Biochemist: The surface this antibody Fv covers combines helix and strand, on a Penicillium ribosomal protein/NADH dehydrogenase domain-containing protein.

The target is: MSGKYVFTQGLKELRFLFCQTSEASAATRSFLNRAYPTMKKHNPNTPIMMREAAGTQPRVFARYALGKEKQEALSGLTDAQIEDRITQLVKQSS

The starting design is: VH: QVQLVQSGAEVKKPGSSVKVSCKASGGYLNFYEISWVRQAPGQGLEWMGRIIVILDTANYAQKFQGRVTITADKSTSTAYMELSSLRSEDTAVYYCARGRTKEMYPGPGIGLDVWGQGTAVTVSS VL: DIQMTQSPSSLSASVGDRVTITCRASQSVSSYLSWYQQKPGKAPKLLIYAASSLQSGVPSRFSGSGSGTDFTLTITSLQPEDFATYYCQQSYSSVYTFGQGTKVEIK

Co-folded model of the target and the binder:
């Protein structure tokens, strides 16, 4: 019903860490490639950063109000599983 | 290591169009911006425009607005620049160059760190 | 568009000299300023980004400073391979602009 990837007001920043070429980051790259345009369109004022580092394992960081931060490993997840994890993170207020 | 490989030199007549390609190897373009920069003989560098590939969003220098179209094909990691209504003063070497923006959003860039080899375009009557 | 003005347009220097090149923006570009080196027949090469950050693989004799409207590129001990044309470039706005270039020649 509500637009896909509509972030809670409490979410202040998303940051993705991944490798441009590794197999371990392939599902993360696949998810970002298809979902990032919609995430940004629906949340134009919320920073969504992508950080590449050679050989790094994929992770996501969510920063909320009052300096609270959560992070989750994305290694070993499929594209669909990554979507489920991101959906949960962006709907939380802390 | 990402390399940007551009299409070959072209000779064009005034009034025609040119389309230059820029293919990445050794990496994706999807998470970067691609700028097009030209240099007329004996002259300095002139920025024409850029595309933020993952958003398919382009911005152009005012001088080229209406004559330049910058596109990208994510599946082939190739960017294109098409310049129409060519004149002799469009004779230049055309470069593609990769950079990052702060947020993959039309905003501040962080420098053009990988450059193609350049494509010479000659416009003569 | 934001105008970028470099000074000087050209200079002559000897190996070992300290060289400074300035770049002035027509309005603030914060720290979104890059420096490039270009040798004849070659594509430009990024030296400095974000006003003062040294690009990987660039010798430490190159440094950048400044913010807002006034920026400086410094080469602390000029080497034979440093004879080239140098360009500044703002990337603050959605439309980037280059300075007109500074040619560094051997004396």
């Amino acid at each position: 019903m509500s637009g896909k990837y509509v972030f809670t007001q409490g979410l202040k920043e998303l940051r993705f860490l991944f490798c441009q070429t590794s197999e371990a980051s392939a599902a993360t790259r696949s998810f970002l490639n298809r979902a990032y345009p919609t995430m940004k369109k629906h949340n134009p004022n919320t920073p969504i950063m992508m950080r590449e580092a050679a050989g790094t394992q994929p992770r996501v960081f969510a920063r909320y109000a009052l300096g609270k931060e959560k992070q989750e490993a994305l290694s070993g997840l499929t594209d669909a599983q990554i979507e489920d994890r991101i959906t949960q993170l962006v709907k939380q207020s802390s | 290591q990402v390399q940007l490989v551009q299409s070959g030199a072209e000779v064009k007549k005034p009034g025609s169009s040119v389309k230059v390609s820029c293919k990445a190897s050794g990496g994706y373009l999807n998470f970067y911006e691609i700028s097009w920069v030209r240099q007329a003989p004996g002259q300095g560098l002139e920025w024409m425009g850029r595309i933020i590939v993952i958003l398919d969003t382009a911005n152009y220098a005012q001088k080229f607005q209406g004559r330049v179209t910058i596109t990208a094909d994510k599946s082939t990691s190739t960017a294109y620049m098409e310049l129409s209504s060519l004149r002799s003063e469009d004779t230049a070497v055309y470069y593609c160059a990769r950079g990052r923006t702060k947020e993959m959003y039309p905003g501040p860039g962080i420098g053009l760190d990988v450059w193609g080899q350049g494509t010479a375009v000659t416009v003569s009557s | 568009d934001i105008q970028m003005t470099q000074s000087p347009s050209s200079l002559s220097a000897s190996v070992g000299d300290r060289v400074t090149i300035t770049c002035r923006a027509s309005q603030s570009v914060s720290s979104y300023l890059s420096w490039y080196q270009q040798k004849p027949g070659k594509a430009p090469k990024l030296l400095i980004y974000a006003a003062s950050s040294l690009q990987s693989g660039v010798p430490s004799r190159f440094s950048g400073s400044g913010s807002g409207t006034d920026f400086t590129l410094t080469i602390t001990s000029l080497q034979p391979e440093d004879f080239a044309t140098y360009y500044c470039q703002q990337s603050y706005s959605s439309v980037y602009t280059f300075g007109q270039g500074t040619k560094v020649e051997i004396k």

Structural biologist: Every structure and binding outcome here is computed, not measured. Numbering runs sequentially along each chain, without an antibody scheme.

Biochemist: The first trial is heavy-chain F31E. The phenylalanine rests against target F18, R29 and M50. Is it worth synthesizing for tighter binding?

Structural biologist: No, it is predicted to bind worse, and no reliable pose emerges. A carboxylate probably suits this largely greasy patch poorly.

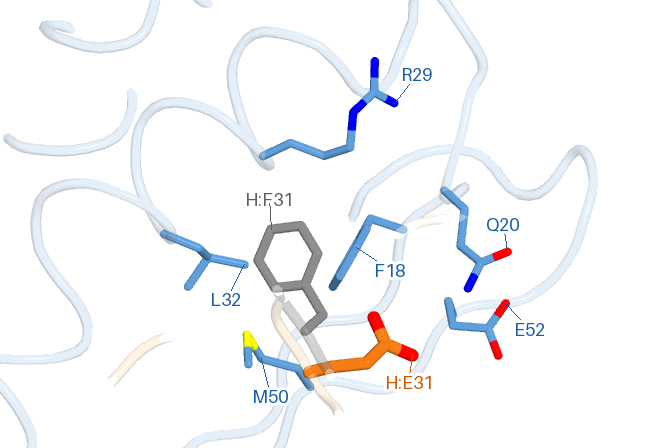
Heavy-chain F31E, old side chain gray and new orange, with target F18, R29 and M50 in blue. Dashes in these pictures mark polar contacts in a single prediction; the discussion ignores those that don't recur across predictions.

Biochemist: Heavy-chain N30 hydrogen-bonds to target N33, M104 meets target Y36 and M50, and Y105 touches target K40. What do N30Q, M104I and Y105W together do to affinity?

Structural biologist: Predicted affinity holds steady. Q30 grazes target N33, I104 meets target P47, and W105 has no stable partner. New contacts may compensate: heavy-chain I54 reaches target M50, and heavy-chain K74 hydrogen-bonds to target N33.

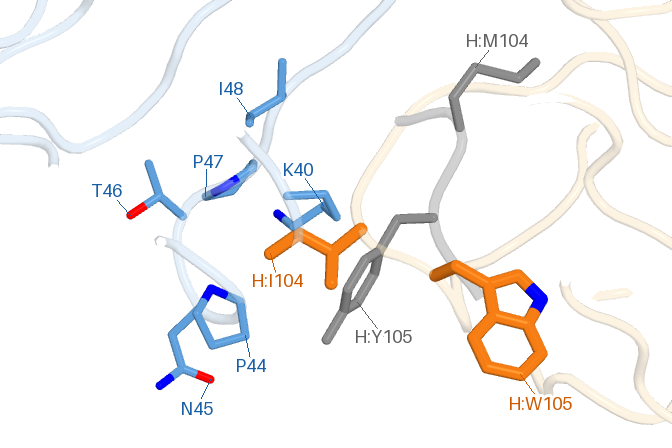
Heavy-chain M104I and Y105W near target K40 and P47, with the old binder overlaid on the new pose.

Biochemist: Do heavy-chain F31H, I54V and K102Y make a better or worse binder? F31 occupies its patch, I54 lies against target Y36, and K102 brushes target R51.

Structural biologist: A far worse one, by prediction, with no trustworthy pose. Polar histidine and smaller valine may both weaken hydrophobic packing, but their effects aren't separable.

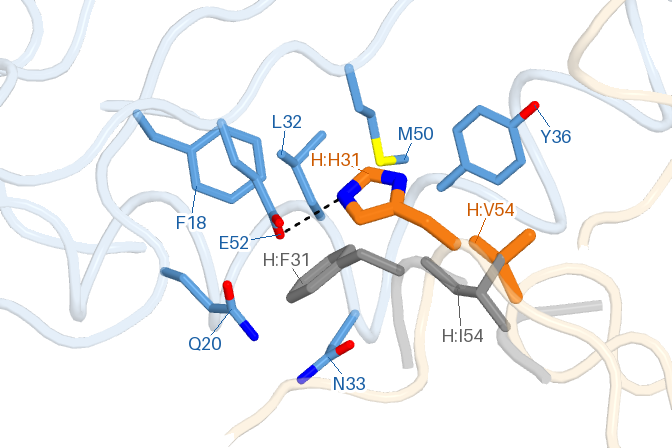
Heavy-chain F31H and I54V with target F18, Y36 and M50.

Biochemist: Heavy-chain E103 salt-bridges target K40 and touches target P47, while Y105 leans on that lysine. Is E103F with Y105E a gain or a loss?

Structural biologist: A wash, as modelled. F103 contacts target P47 and M49, and E105 takes over the salt bridge, so charge and ring seem to trade jobs.

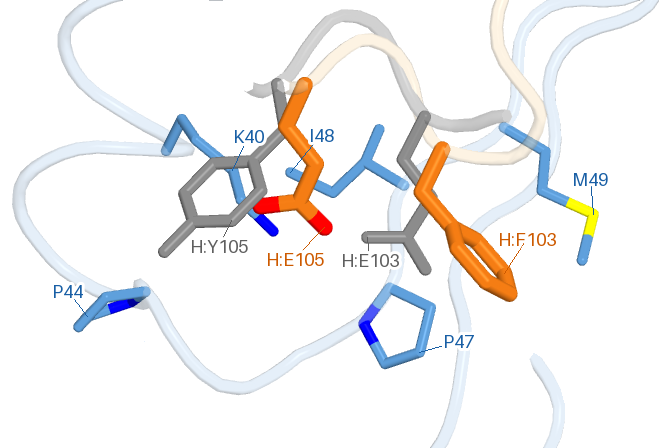
Heavy-chain E103F and Y105E with target K40, P47 and M49.

Biochemist: Heavy-chain Y28, in CDR-H1, touches target R29 and makes a backbone hydrogen bond to target Q20. Is Y28L an upgrade or a downgrade?

Structural biologist: A predicted sideways move. Leucine keeps the backbone bond and loses the packing, suggesting the ring contributes little.

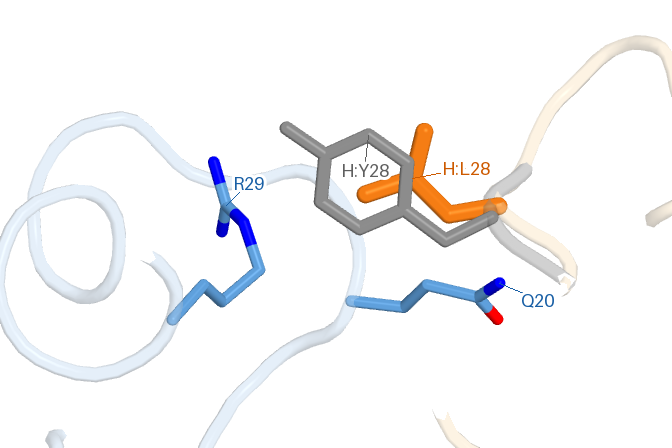
Heavy-chain Y28L with target Q20 and R29.

Biochemist: Heavy-chain G27 skims target Q20, and Y32 hydrogen-bonds to target E52. Is G27F with Y32L worth making?

Structural biologist: Probably not; computed binding looks unchanged. F27 rests on target Q20, L32 disengages, and the pose shifts. Heavy-chain Y105 gains a backbone bond with target M50 while the target K40 salt bridge disappears, perhaps an even exchange.

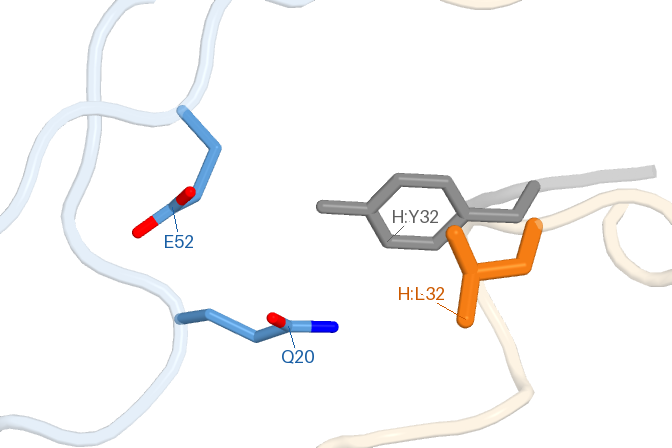
Heavy-chain Y32L with target Q20 and E52.

Biochemist: What do heavy-chain F31M and L55F do to affinity? F31 has its usual partners, and L55, in CDR-H2, covers target Y36 and P37.

Structural biologist: They lower predicted affinity and leave the pose uncertain. Both replacements are hydrophobic, so shape probably matters at one or both positions.

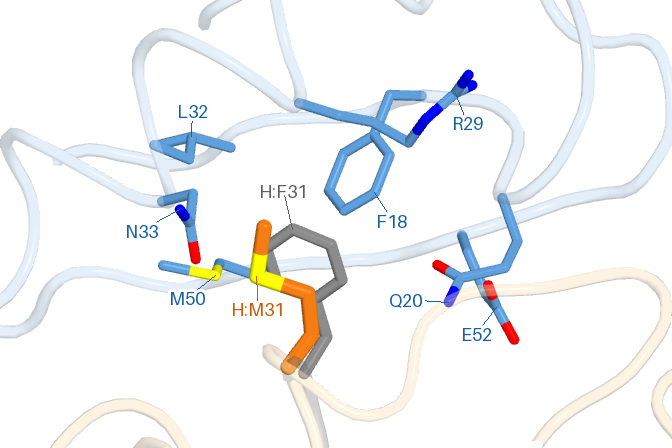
Heavy-chain F31M with target F18, R29 and M50.

Biochemist: Next come heavy-chain M104I and P106E with light-chain V95P. Only M104 has steady contacts, touching target Y36 and M50 with a backbone bond to the former. Better binder or worse?

Structural biologist: Better, in the prediction, so it replaces the start as the working design. I104 and E106 both bond backbone to backbone with target M50, as though CDR-H3 pairs with that strand. E106 salt-bridges target R15, and heavy-chain R100 bridges target E52, while heavy-chain E103 and Y105 release target K40. Light-chain P95 makes no steady contact. Strand pairing and complementary charges plausibly help, but no single mutation can take credit.

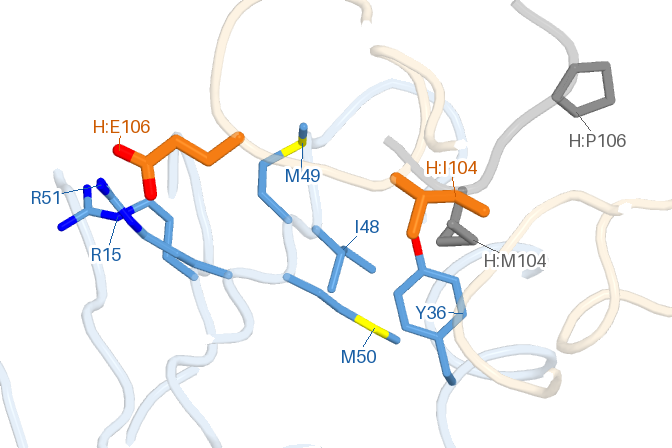
Heavy-chain M104I and P106E with target R15, Y36 and M50.

Biochemist: Heavy-chain T101, in CDR-H3, has no consistent target contact. Is T101S a gain or a loss?

Structural biologist: A predicted gain, and it joins the working design. Serine has no partner either, and heavy-chain E106 now sits near the like-charged target E13. The contacts don't explain this improvement.

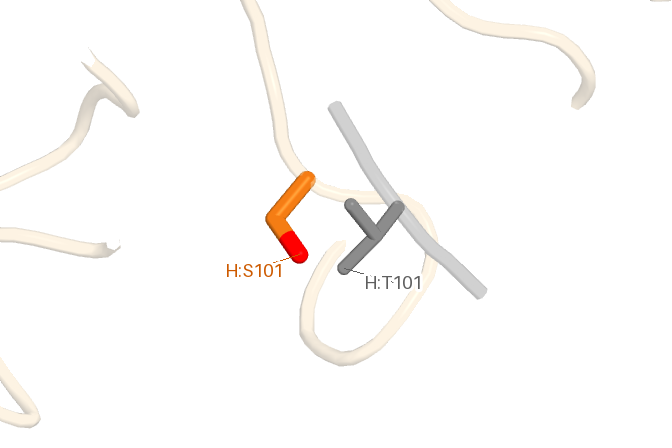
Heavy-chain T101S, with no target residue close enough to draw.

Biochemist: Heavy-chain E103 now only brushes target M49. Is E103V an upgrade or a downgrade?

Structural biologist: A computed downgrade. Valine brushes the same residue, so direct contacts offer no explanation.

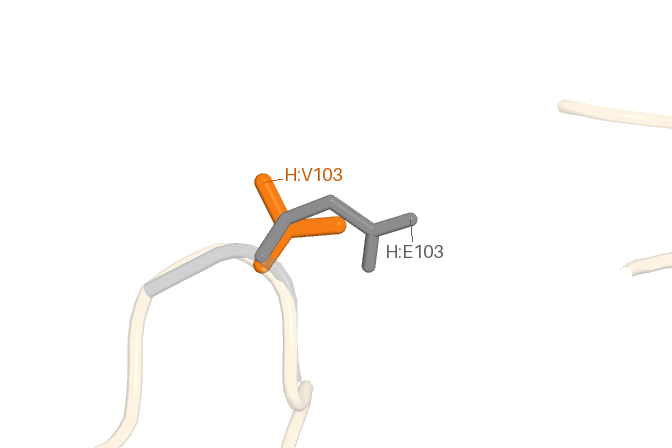
Heavy-chain E103V, with no target residue within drawing range.

Biochemist: Heavy-chain Y105 now hydrogen-bonds to target Q20 and lies on target M50. Is Y105W worth synthesizing?

Structural biologist: Probably not by itself; predicted binding looks unchanged. Tryptophan spreads across target F18, Q20, M50, R51 and E52, but broader packing may merely repay the lost hydrogen bond.

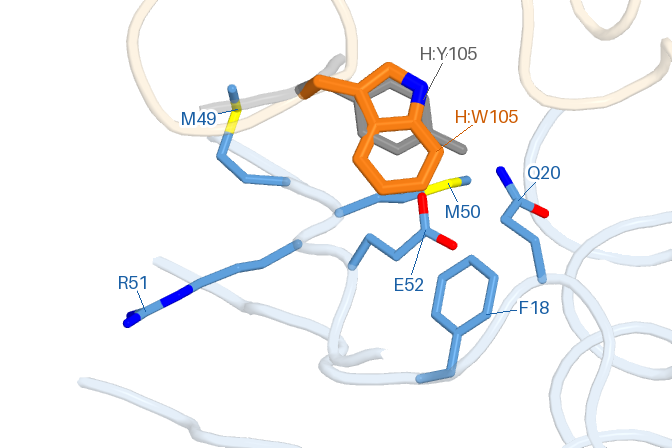
Heavy-chain Y105W with target F18, Q20 and M50.

Biochemist: What happens to affinity with heavy-chain Y28L, F31L and Y32R? Both tyrosines graze target Q20, while F31 nestles among target R29, L32, N33 and M50.

Structural biologist: It is predicted to fall sharply, with no dependable pose. Losing the F31 ring is a plausible cause, though the new arginine could also contribute.

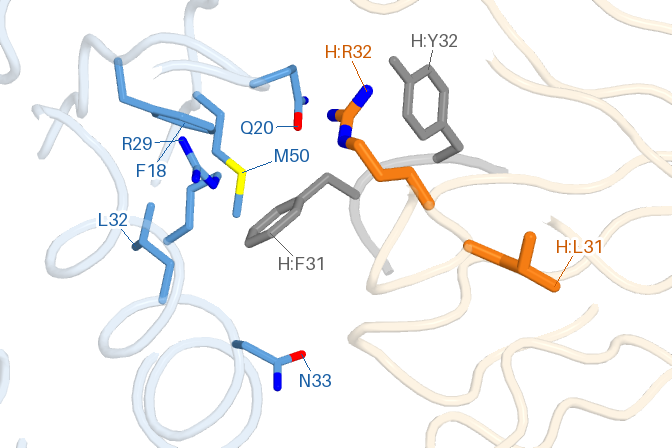
Heavy-chain F31L and Y32R overlaid on the earlier pose, with target Q20, R29 and M50.

Biochemist: Does pairing heavy-chain E103V with Y105W make a better or worse binder? The old residues skim target M49 and engage target Q20 and M50, respectively.

Structural biologist: Worse, as modelled. W105 makes its broad contacts again, and V103 only grazes target Y36 and M49. The single-mutation trials point to valine as the liability.

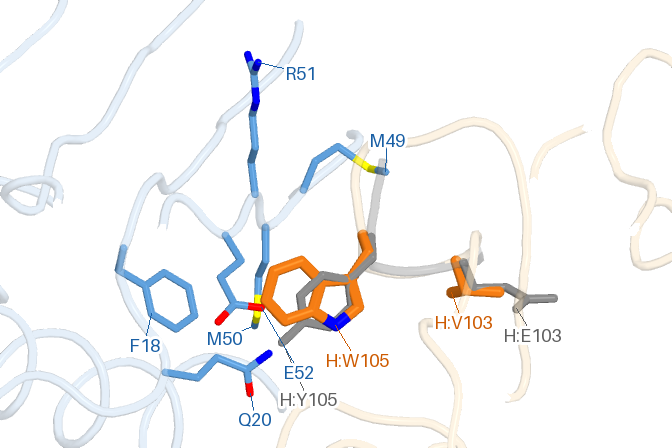
Heavy-chain Y105W and E103V with target F18, M49 and M50.

Biochemist: And heavy-chain N30Q with Y105W, gain or loss? N30 hydrogen-bonds to target N33, and Y105 still engages target Q20 and M50.

Structural biologist: A computed gain, and both enter the working design. Q30 scarcely reaches target N33, W105 covers its broad patch, and heavy-chain R100 adds packing against target E52. Since Y105W alone is neutral, N30Q seems to matter, alone or in combination, though its own contacts don't show why.

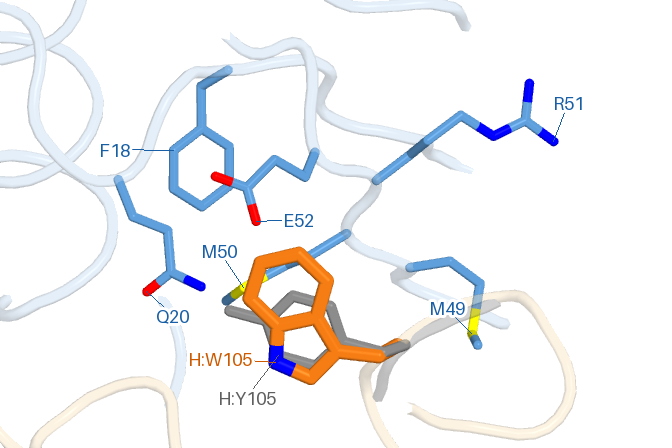
Heavy-chain Y105W with target M50, R51 and E52.

Biochemist: Are heavy-chain R100K and E103V with light-chain S94N an upgrade or a downgrade? R100 salt-bridges target E52, E103 skims target M49, and S94 has no steady partner.

Structural biologist: A large predicted downgrade. K100 loses the bridge, V103 settles on target M49, and N94 stays unengaged. The pose shifts, breaking the bonds from heavy-chain K74 to target N33 and heavy-chain I104 to target M50. Lysine may lack arginine's reach and geometry, although E103V is already unfavorable alone.

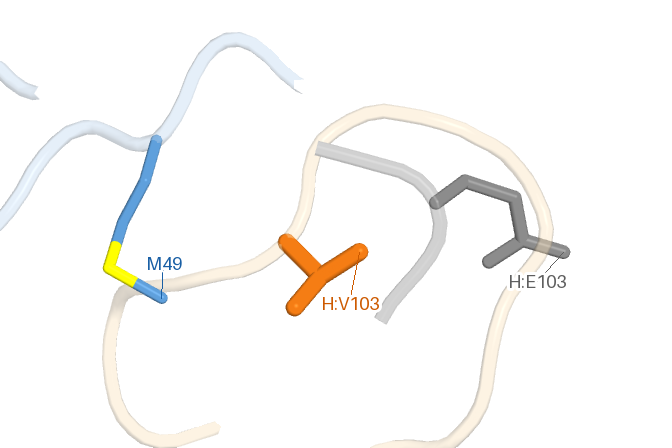
Heavy-chain E103V near target M49, with the old binder overlaid on the new pose.

Biochemist: Heavy-chain Y32 hydrogen-bonds to target Q20, R100 pairs with target E52, and I104 touches target Y36 while bonding to target M50. Is a variant with Y32F, R100K and I104L worth making?

Structural biologist: No, it is expected to bind far worse. F32, lacking the hydroxyl, only brushes target Q20, while K100 and L104 lose steady contact. These conservative mutations apparently disturb a precise fit, with no single culprit isolated.

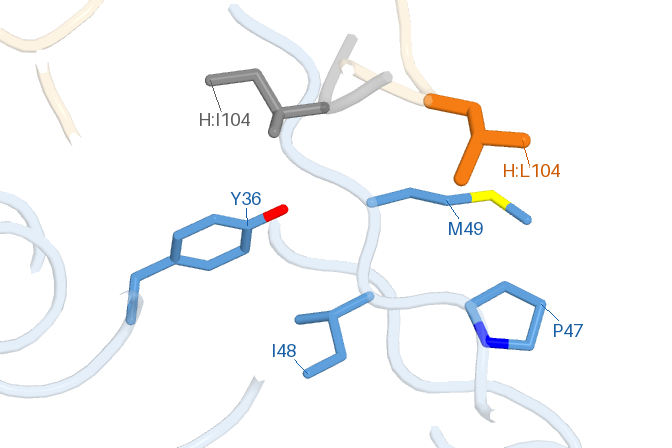
Heavy-chain I104L with target Y36, P47, I48 and M49.

Biochemist: Which design comes out best overall?

Structural biologist: The one carrying heavy-chain N30Q, T101S, M104I, Y105W and P106E with light-chain V95P. It is predicted to bind far better than the start, with moderate confidence in its interface.

Its sequence is: VH: QVQLVQSGAEVKKPGSSVKVSCKASGGYLQFYEISWVRQAPGQGLEWMGRIIVILDTANYAQKFQGRVTITADKSTSTAYMELSSLRSEDTAVYYCARGRSKEIWEGPGIGLDVWGQGTAVTVSS VL: DIQMTQSPSSLSASVGDRVTITCRASQSVSSYLSWYQQKPGKAPKLLIYAASSLQSGVPSRFSGSGSGTDFTLTITSLQPEDFATYYCQQSYSSPYTFGQGTKVEIK

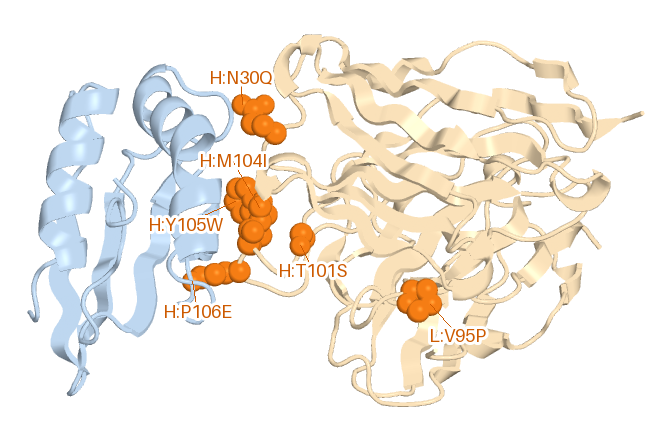
The final complex, target pale blue and binder pale orange, with side chains changed from the start as orange spheres.

Biochemist: So what does this target want from a binder?

Structural biologist: The predictions favor a heavy-chain CDR-H3 running alongside target M50, with I104 and E106 supplying backbone bonds. Complementary charges flank it: heavy-chain R100 faces target E52, and heavy-chain E106 now bridges target R51. An aromatic at heavy-chain 105 covers the strand, though tryptophan alone brings no gain.

On the helical side, they favor heavy-chain F31 against target R29, L32 and N33, hydrophobic heavy-chain I54 and L55 around target Y36, and the heavy-chain framework residue K74 hydrogen-bonding to target N33.

They argue against valine at heavy-chain 103 and against replacing heavy-chain F31 or R100, though the arginine is only ever changed alongside other mutations. Even similar side chains need caution, and extra contacts alone don't ensure tighter predicted binding.